User: How does this nanobody sit on its target, a DUF1330 domain-containing protein from Actinomycetota?

Target: MAGYAIITTEVRDESKHAEFLAGVTEAVKAHGGKFLVRGGRTETVAGNWTPSRVAVIEFESYEEAIRWENSSELAAIKGLRDESADVSKIIVEGV

Starting nanobody: QVQLQESGGGLVQAGGSLRLSCAASGRGTDFVSVGWFRKAPGKEREFVAAIELDDDRTYYADSVKGRFAFSRDNAKNTVYLQMNSLKPEDTAVYYCVANYEGVYWLVKHPESAYWGQGTQVTVSS

The predicted pose of the binder on its target:
Amino acid sequence: MAGYAIITTEVRDESKHAEFLAGVTEAVKAHGGKFLVRGGRTETVAGNWTPSRVAVIEFESYEEAIRWENSSELAAIKGLRDESADVSKIIVEGV
Amino acid sequence: QVQLQESGGGLVQAGGSLRLSCAASGRGTDFVSVGWFRKAPGKEREFVAAIELDDDRTYYADSVKGRFAFSRDNAKNTVYLQMNSLKPEDTAVYYCVANYEGVYWLVKHPESAYWGQGTQVTVSS
């Protein structure tokens, strides 16, 4: 069963966030991940959820998604993320 | 670390053609979308064209549609913009832009993209 990271981002510093995005792409590839959504058009159709940027990443398993989240590759760029954006992220198991 | 290098600008007479190139180098060159913006003196930067690299869907500003066309060479990590039937109004500095987001985000938030240095295109009447 695949694992999914679902991420919403409110960017505060666009140039620093671009540096983070370059690094996170490498970290995702190192763990066999695939972006299914990267900042595509978003429309709220019900409720109060209005994220400005959404990403969805598919991994081979829930466990691999967790390994990616805890990876040294991601940890190395965490400062760029924290300085540049407010991020919410969950990891979910697929069917 | 990521660098975009444009080339192919120059001086051309109205009705002529130019082909712009944008080569990407450095770490993390697996961009999702690439595009072109242009800046003429005294005008705001404007969107020209963009391509989704996953499926080669292209988008063009109305002012260039039918005259400009994308192509690419994946082996060289390079995109090209063929510019035909050039008009004096096309005179501008042309910037290659790229990011790790689709064209929607590239167009809506170009400040979040990587930008090249620009190449001058001058079309004389």
């Amino acid at each position: 069963m695949a694992g999914y990271a679902i991420i919403t981002t409110e960017v505060r510093d666009e140039s620093k966030h671009a540096e983070f995005l370059a690094g996170v792409t490498e970290a995702v590839k190192a763990h066999g991940g695939k972006f299914l959504v990267r900042g595509g058009r978003t429309e709220t159709v019900a409720g109060n959820w209005t994220p400005s940027r959404v990403a969805v990443i598919e991994f081979e398993s829930y466990e691999e998604a967790i390994r990616w989240e805890n990876s040294s590759e991601l940890a190395a760029i965490k400062g760029l993320r924290d300085e540049s954006a407010d991020v919410s992220k969950i990891i979910v198991e697929g069917v | 670390q990521v660098q975009l290098q444009e080339s192919g600008g120059g001086l051309v007479q109205a009705g002529g053609s130019l082909r712009l190139s944008c080569a990407a180098s450095g770490r993390g060159t697996d961009f999702v979308s690439v595009g072109w913006f242009r800046k003429a003196p005294g005008k705001e930067r404007e969107f020209v064209a963009a391509i989704e690299l996953d499926d080669d869907r292209t988008y063009y500003a109305d002012s260039v549609k039918g005259r400009f066309a994308f192509s690419r060479d994946n082996a060289k990590n390079t995109v090209y913009l063929q510019m035909n039937s050039l008009k004096p109004e096309d005179t501008a500095v042309y910037y290659c832009v790229a990011n790790y987001e689709g064209v929607y985000w590239l167009v809506k938030h170009p400040e979040s993209a990587y930008w090249g240095q620009g190449t001058q295109v001058t079309v004389s009447s």

Expert: Mostly through CDR3. Its Y100 lies against target L21, A22, T25 and R38, E101 forms a salt bridge with target R53, and G102 makes a backbone hydrogen bond with target R38. Y104 rests on the target's loop at G40 and R41, and W105 covers target G39, S52 and R53. Further along, E111 and S112 meet target E14, and Y114 meets target A18. In CDR1, D30 pairs with target K29 and V32 touches target R38.

All structures and outcomes here are computed predictions, not laboratory measurements. Numbering is sequential along each chain, with no antibody scheme.

User: What does R27S do in CDR1?

Expert: It scores level with the start, which remains the current lead. The arginine only grazes target E26, so serine gives up little by making no lasting contact.

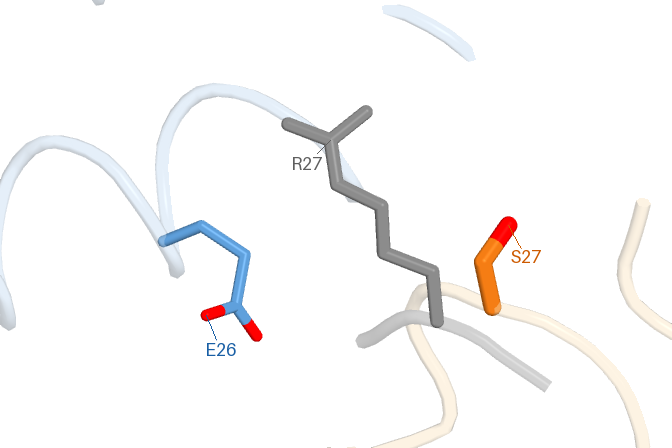
R27S near target E26, with the old side chain gray, the new one orange and target residues blue. These views use one predicted model apiece and draw its polar contacts as dashes; the text follows the consensus of the predictions, so the two can differ.

User: How about G28I with Y104V?

Expert: That pair scores below the start. G28 hardly reaches target E26, while Y104 lies on target G40 and R41. Losing the ring may be the cost, but the variant has no reliable placement, and neither swap is isolated.

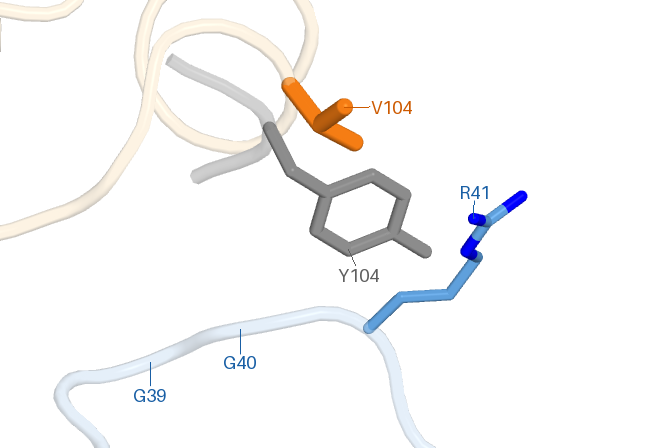
Y104V beside target G39, G40 and R41.

User: And G28S with Y100E?

Expert: This trial also scores below the start, with an uncertain pose. Glutamate puts a charge where tyrosine covers the nonpolar side chains of target L21 and A22, a plausible mismatch, though G28S may contribute.

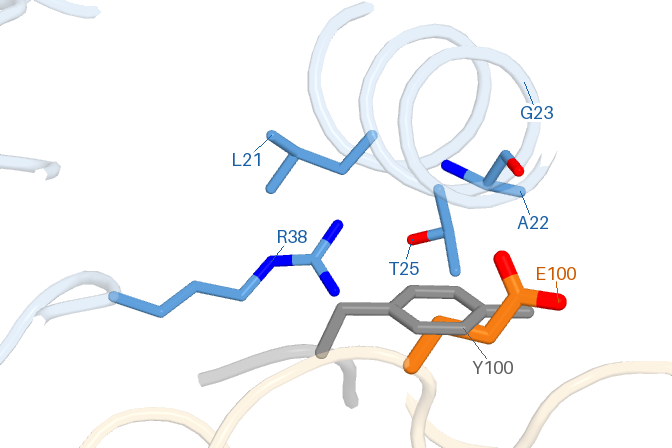
Y100E among target L21, A22, T25 and R38.

User: What happens with Y104Q alone?

Expert: It scores below the start. The complex is too uncertain to show new contacts, but a flexible, polar glutamine probably cannot replace a flat ring against target G40 and R41.

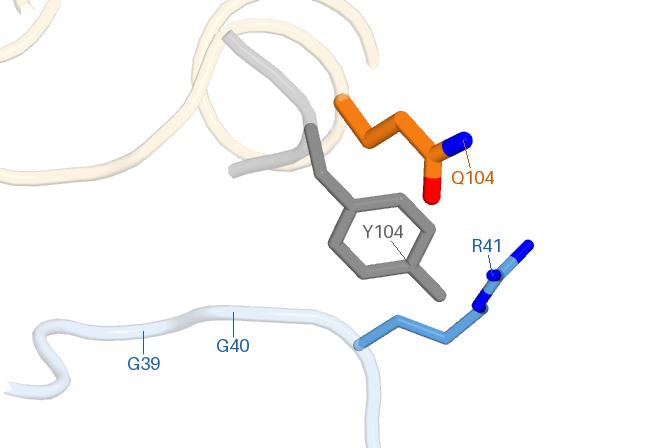
Y104Q next to target G39, G40 and R41.

User: What about K108R in CDR3?

Expert: The variant scores about the same as the start and is not kept. The swap preserves the positive charge, and neither side chain steadily touches the target.

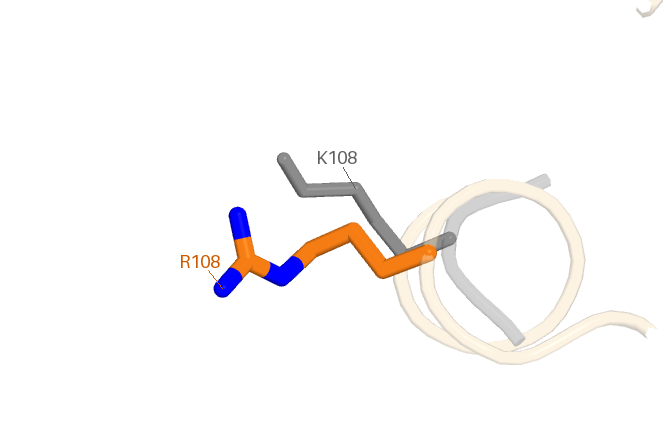
K108R, with no target residue near enough to draw.

User: How do R27K and Y104N fare together?

Expert: They score below the start. Lysine retains the charge near target E26, whereas asparagine removes the ring from target G40 and R41. Given Y104Q, the latter is the likelier cause, though there is no dependable pose to check.

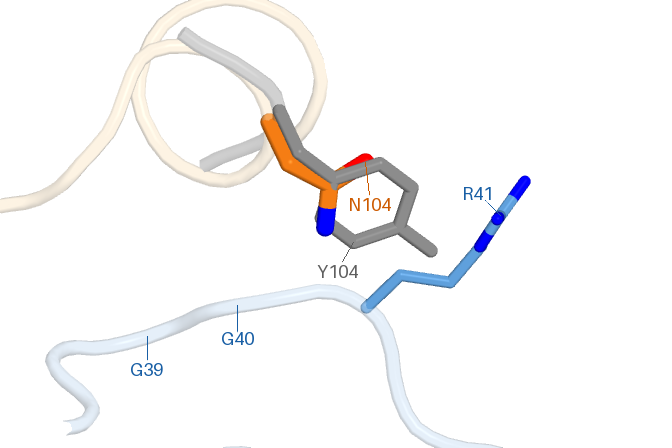
Y104N by target G39, G40 and R41.

User: What does W105Q do?

Expert: It scores above the start and becomes the current lead. Tryptophan simply rests against target G39, S52 and R53. Glutamine still touches target G39 and R53, and adds hydrogen bonds to that glycine's backbone and to the arginine. This polar patch seems to prefer a bonding partner to bulk, even though binder E101 loses its own bond to target G39.

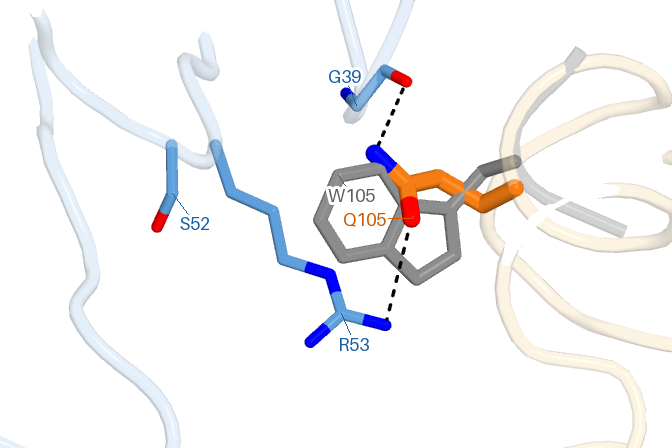
W105Q with target G39, S52 and R53.

User: On that design, how about D30E with S112F?

Expert: The pair scores below the current lead. E30 keeps the salt bridge to target K29 but leaves target T25. Phenylalanine touches target E14 as serine does, while binder E111 loses contact there. A large nonpolar ring may suit that acidic spot poorly, but either swap could be responsible.

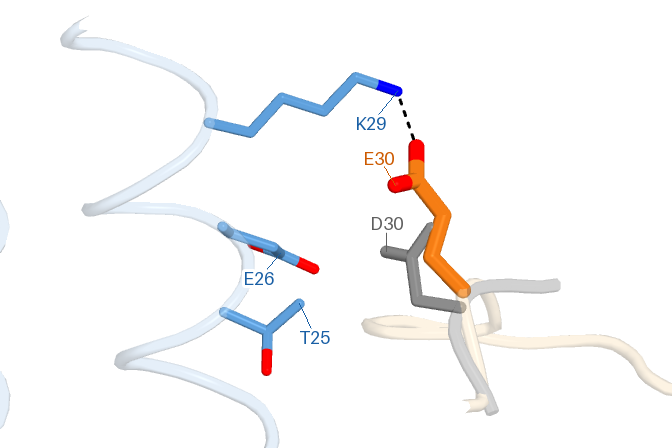
D30E near target T25, E26 and K29.

User: And Q105D?

Expert: It scores far below the current lead, and no clear pose emerges. An acid might seem a natural partner for target R53, but aspartate is shorter than glutamine and cannot donate a side-chain hydrogen bond to the backbone of target G39. Reach and bonding probably matter more here than charge.

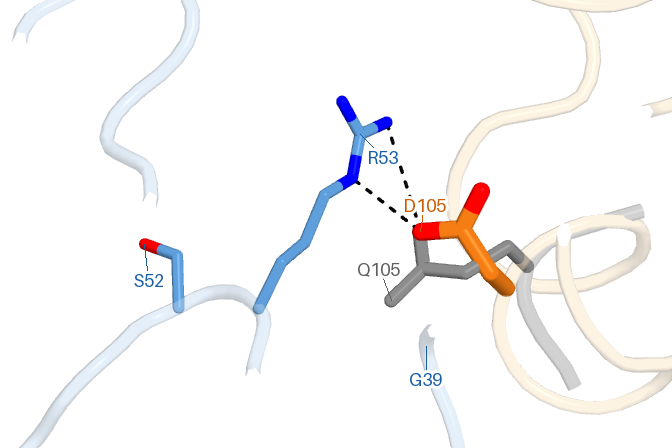
Q105D beside target G39, S52 and R53.

User: What comes of Y100E with H109K?

Expert: This combination scores far below the current lead. It replaces both the tyrosine on target L21 and A22 and the histidine on target E14, and the nanobody cannot be placed with confidence. Suspicion again falls on Y100E, although it is not tested alone.

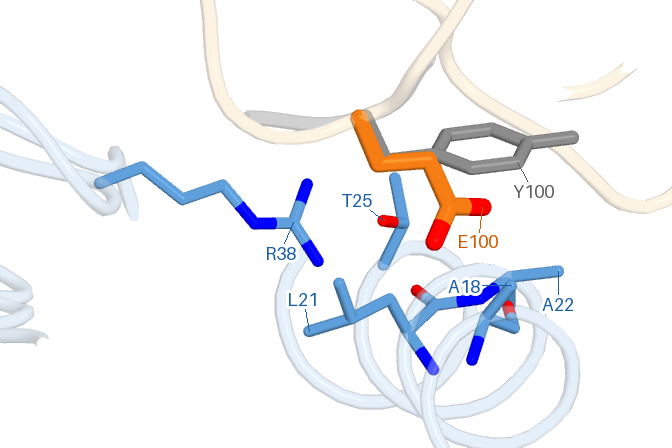
Y100E laid onto the earlier design's pose, with target A18, L21, A22, T25 and R38.

User: How about V32A with G102S?

Expert: Together they score above the current lead, and both carry forward. G102, which has no steady contact in the W105Q design, becomes a serine that bonds backbone to backbone with target R38 and also hydrogen-bonds to the backbone of target G39. A32 settles against target R38, which valine only brushes, and binder D54 gains a salt bridge to that arginine. The fit there appears closer, though the credit cannot be divided.

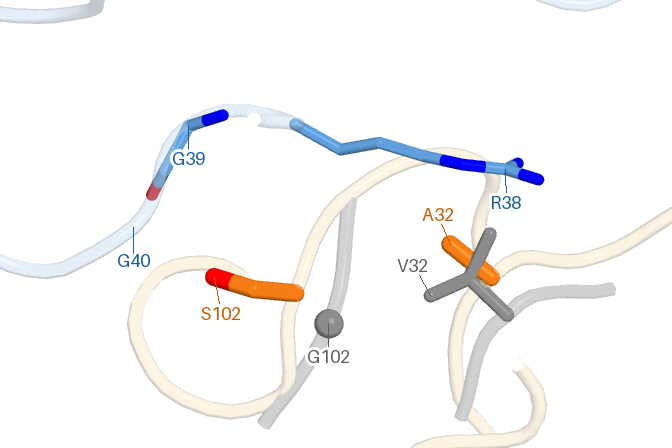
G102S and V32A around target R38, G39 and G40.

User: What do Y100I and S112Y do?

Expert: They score far below the current lead. Isoleucine keeps target L21 and A22 and makes a backbone bond to target R38, but misses target T25. Y112 stays on target E14, while binder H109 loses its hydrogen bond there. Shorter reach at 100, crowding at 112, or both could explain the drop.

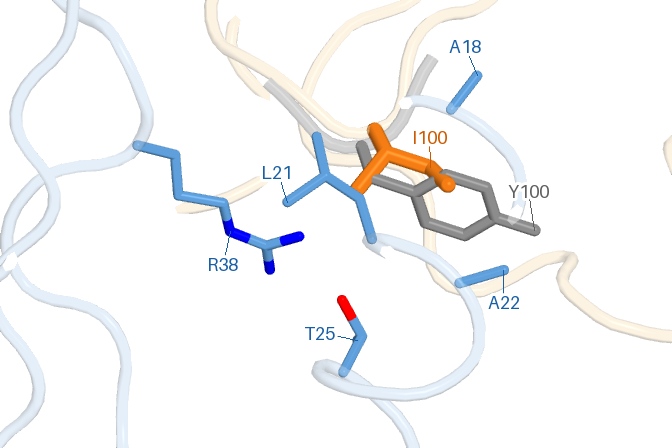
Y100I among target A18, L21, A22, T25 and R38.

User: And E101Q with A113N?

Expert: This trial scores above the current lead and takes its place. Q101 trades the salt bridge with target R53 for a hydrogen bond and stays against target L21. Position 113 has no stable contact before or after. Elsewhere, binder R27 gains a salt bridge to target E26, and Y114 bonds to the backbone of target A18. The benefit may therefore be indirect, and cannot be assigned to either swap.

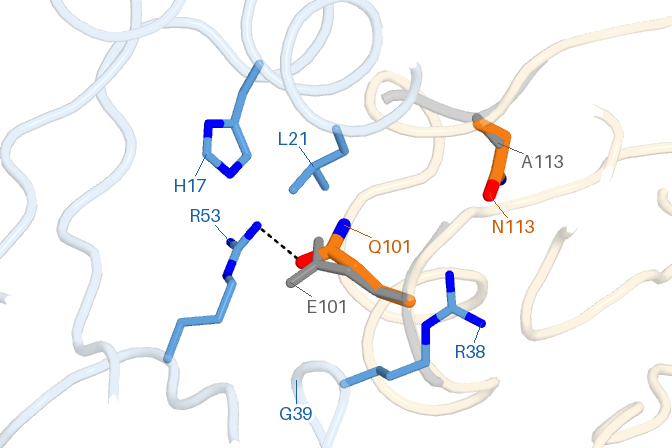
E101Q and A113N, with target L21, R38, G39 and R53.

User: What if Q101E restores the acid, alongside V107I?

Expert: The result scores level with the current lead, so neither swap is kept. Glutamate recovers the salt bridge to target R53, and position 107 makes no lasting contact either way. This suggests that both acid and amide are acceptable at 101.

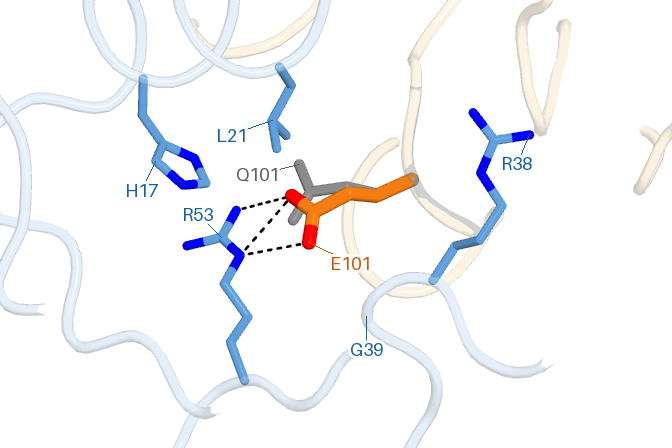
Q101E near target L21, R38, G39 and R53.

User: How does H109T with S112N compare?

Expert: It scores below the current lead. Threonine loses the histidine's contact with target E14, although N112 still touches that residue. Binder Q101 also loses its hydrogen bond to target R53, and Y100 comes off target T25, so the pair may disturb how the wider loop sits.

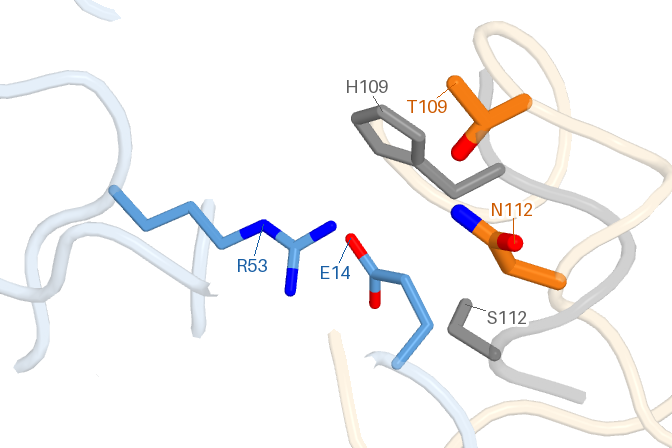
S112N and H109T, with target E14 and R53.

User: What about S102W with Y114H?

Expert: That variant scores far below the current lead and has no trustworthy pose. S102 fits against the backbone of target R38 and G39, where tryptophan probably lacks room. Replacing Y114, which touches and hydrogen-bonds to target A18, may add to the cost.

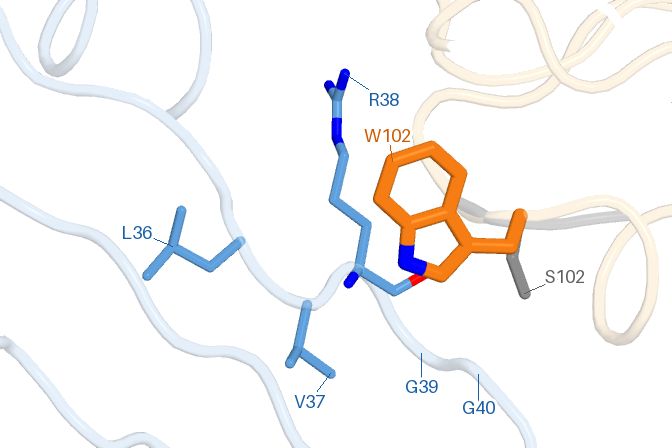
S102W laid onto the earlier design's pose, with target L36 through G40.

User: And G28H with Q101E?

Expert: The two score about even with the current lead, which stays. Glycine bonds to target E26 through its backbone, while histidine hydrogen-bonds to it and lies against target A22 and E26. E101 again pairs with target R53. The added contacts bring no clear gain, and the structure does not explain why.

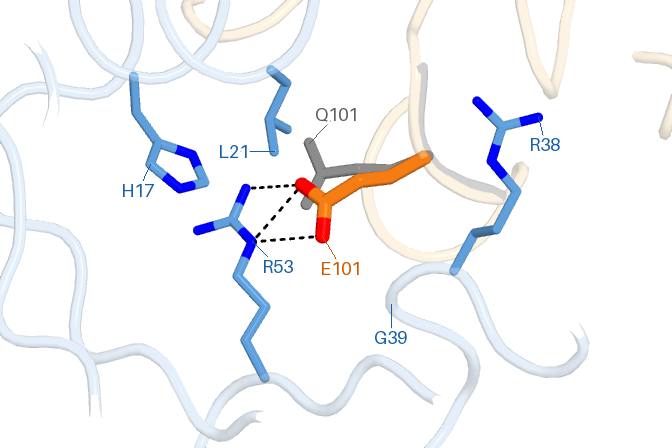
Q101E beside target H17, L21, R38, G39 and R53.

User: What does Y104A do?

Expert: It scores far below the current lead. Alanine leaves only a methyl group where the ring covers target G40 and R41, and the pose becomes uncertain. Glycine leaves the target backbone exposed, and a broad aromatic face is probably well suited to lying across it.

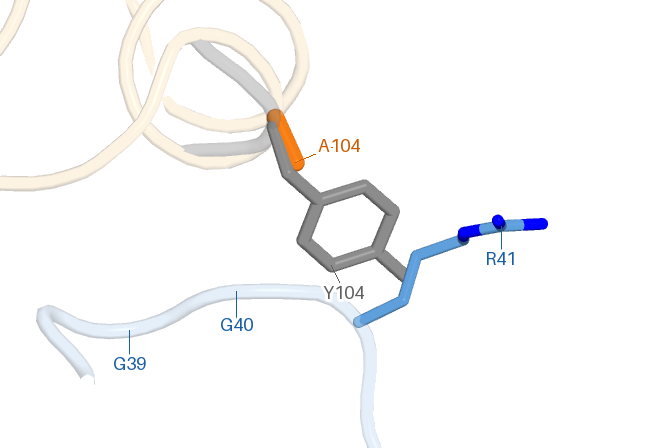
Y104A laid onto the earlier design's pose, with target G39, G40 and R41.

User: How about S112I?

Expert: This swap scores far below the current lead. Isoleucine still touches target E14, but binder H109 loses its contact there, Q101 its bond to target R53, and R27 its packing against target E26. A branched, nonpolar side chain seems to unsettle contacts well beyond its own.

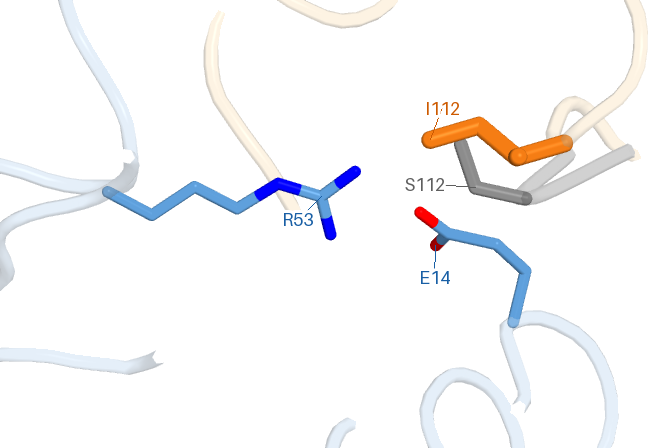
S112I with target E14 and R53.

User: Which design comes out best overall?

Expert: The one carrying V32A, E101Q, G102S, W105Q and A113N. It scores far above the start, and its predicted interface is moderately confident.

Its sequence: QVQLQESGGGLVQAGGSLRLSCAASGRGTDFASVGWFRKAPGKEREFVAAIELDDDRTYYADSVKGRFAFSRDNAKNTVYLQMNSLKPEDTAVYYCVANYQSVYQLVKHPESNYWGQGTQVTVSS

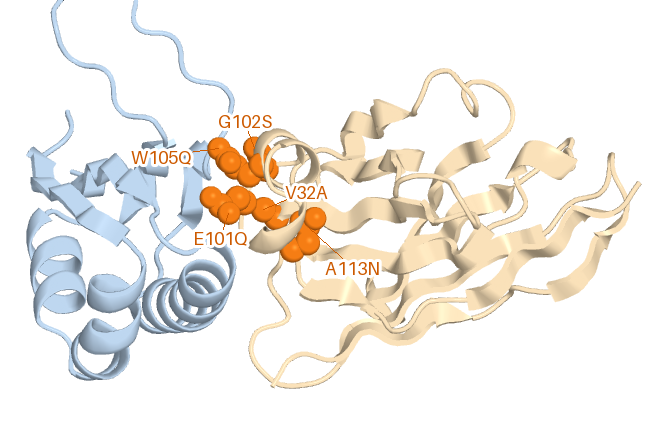
The whole final complex, with the target pale blue, the binder pale orange and side chains that differ from the start as orange spheres.

User: So what does this target want from a binder?

Expert: The predictions favor a CDR3 that combines aromatic packing with hydrogen bonds around target R38, G39 and R53. They favor tyrosine at 104, over target G40 and R41, where every replacement scores lower. Tyrosine also looks preferable at 100, over target L21, A22 and T25, though that evidence comes only from paired swaps.

For the polar contacts, they favor glutamine over tryptophan or aspartate at 105, and a small serine at 102 together with alanine at 32. Position 101 appears to accept glutamine or glutamate facing target R53. At the edges, the best design keeps H109 and a small S112 against target E14, Y114 on target A18, and R27 and D30 opposite the complementary charges of target E26 and K29.

The clearest things to avoid are losing the ring at 104, aspartate at 105 and isoleucine at 112. Paired swaps also argue against charge at 100, bulk at 102 and other larger residues at 112.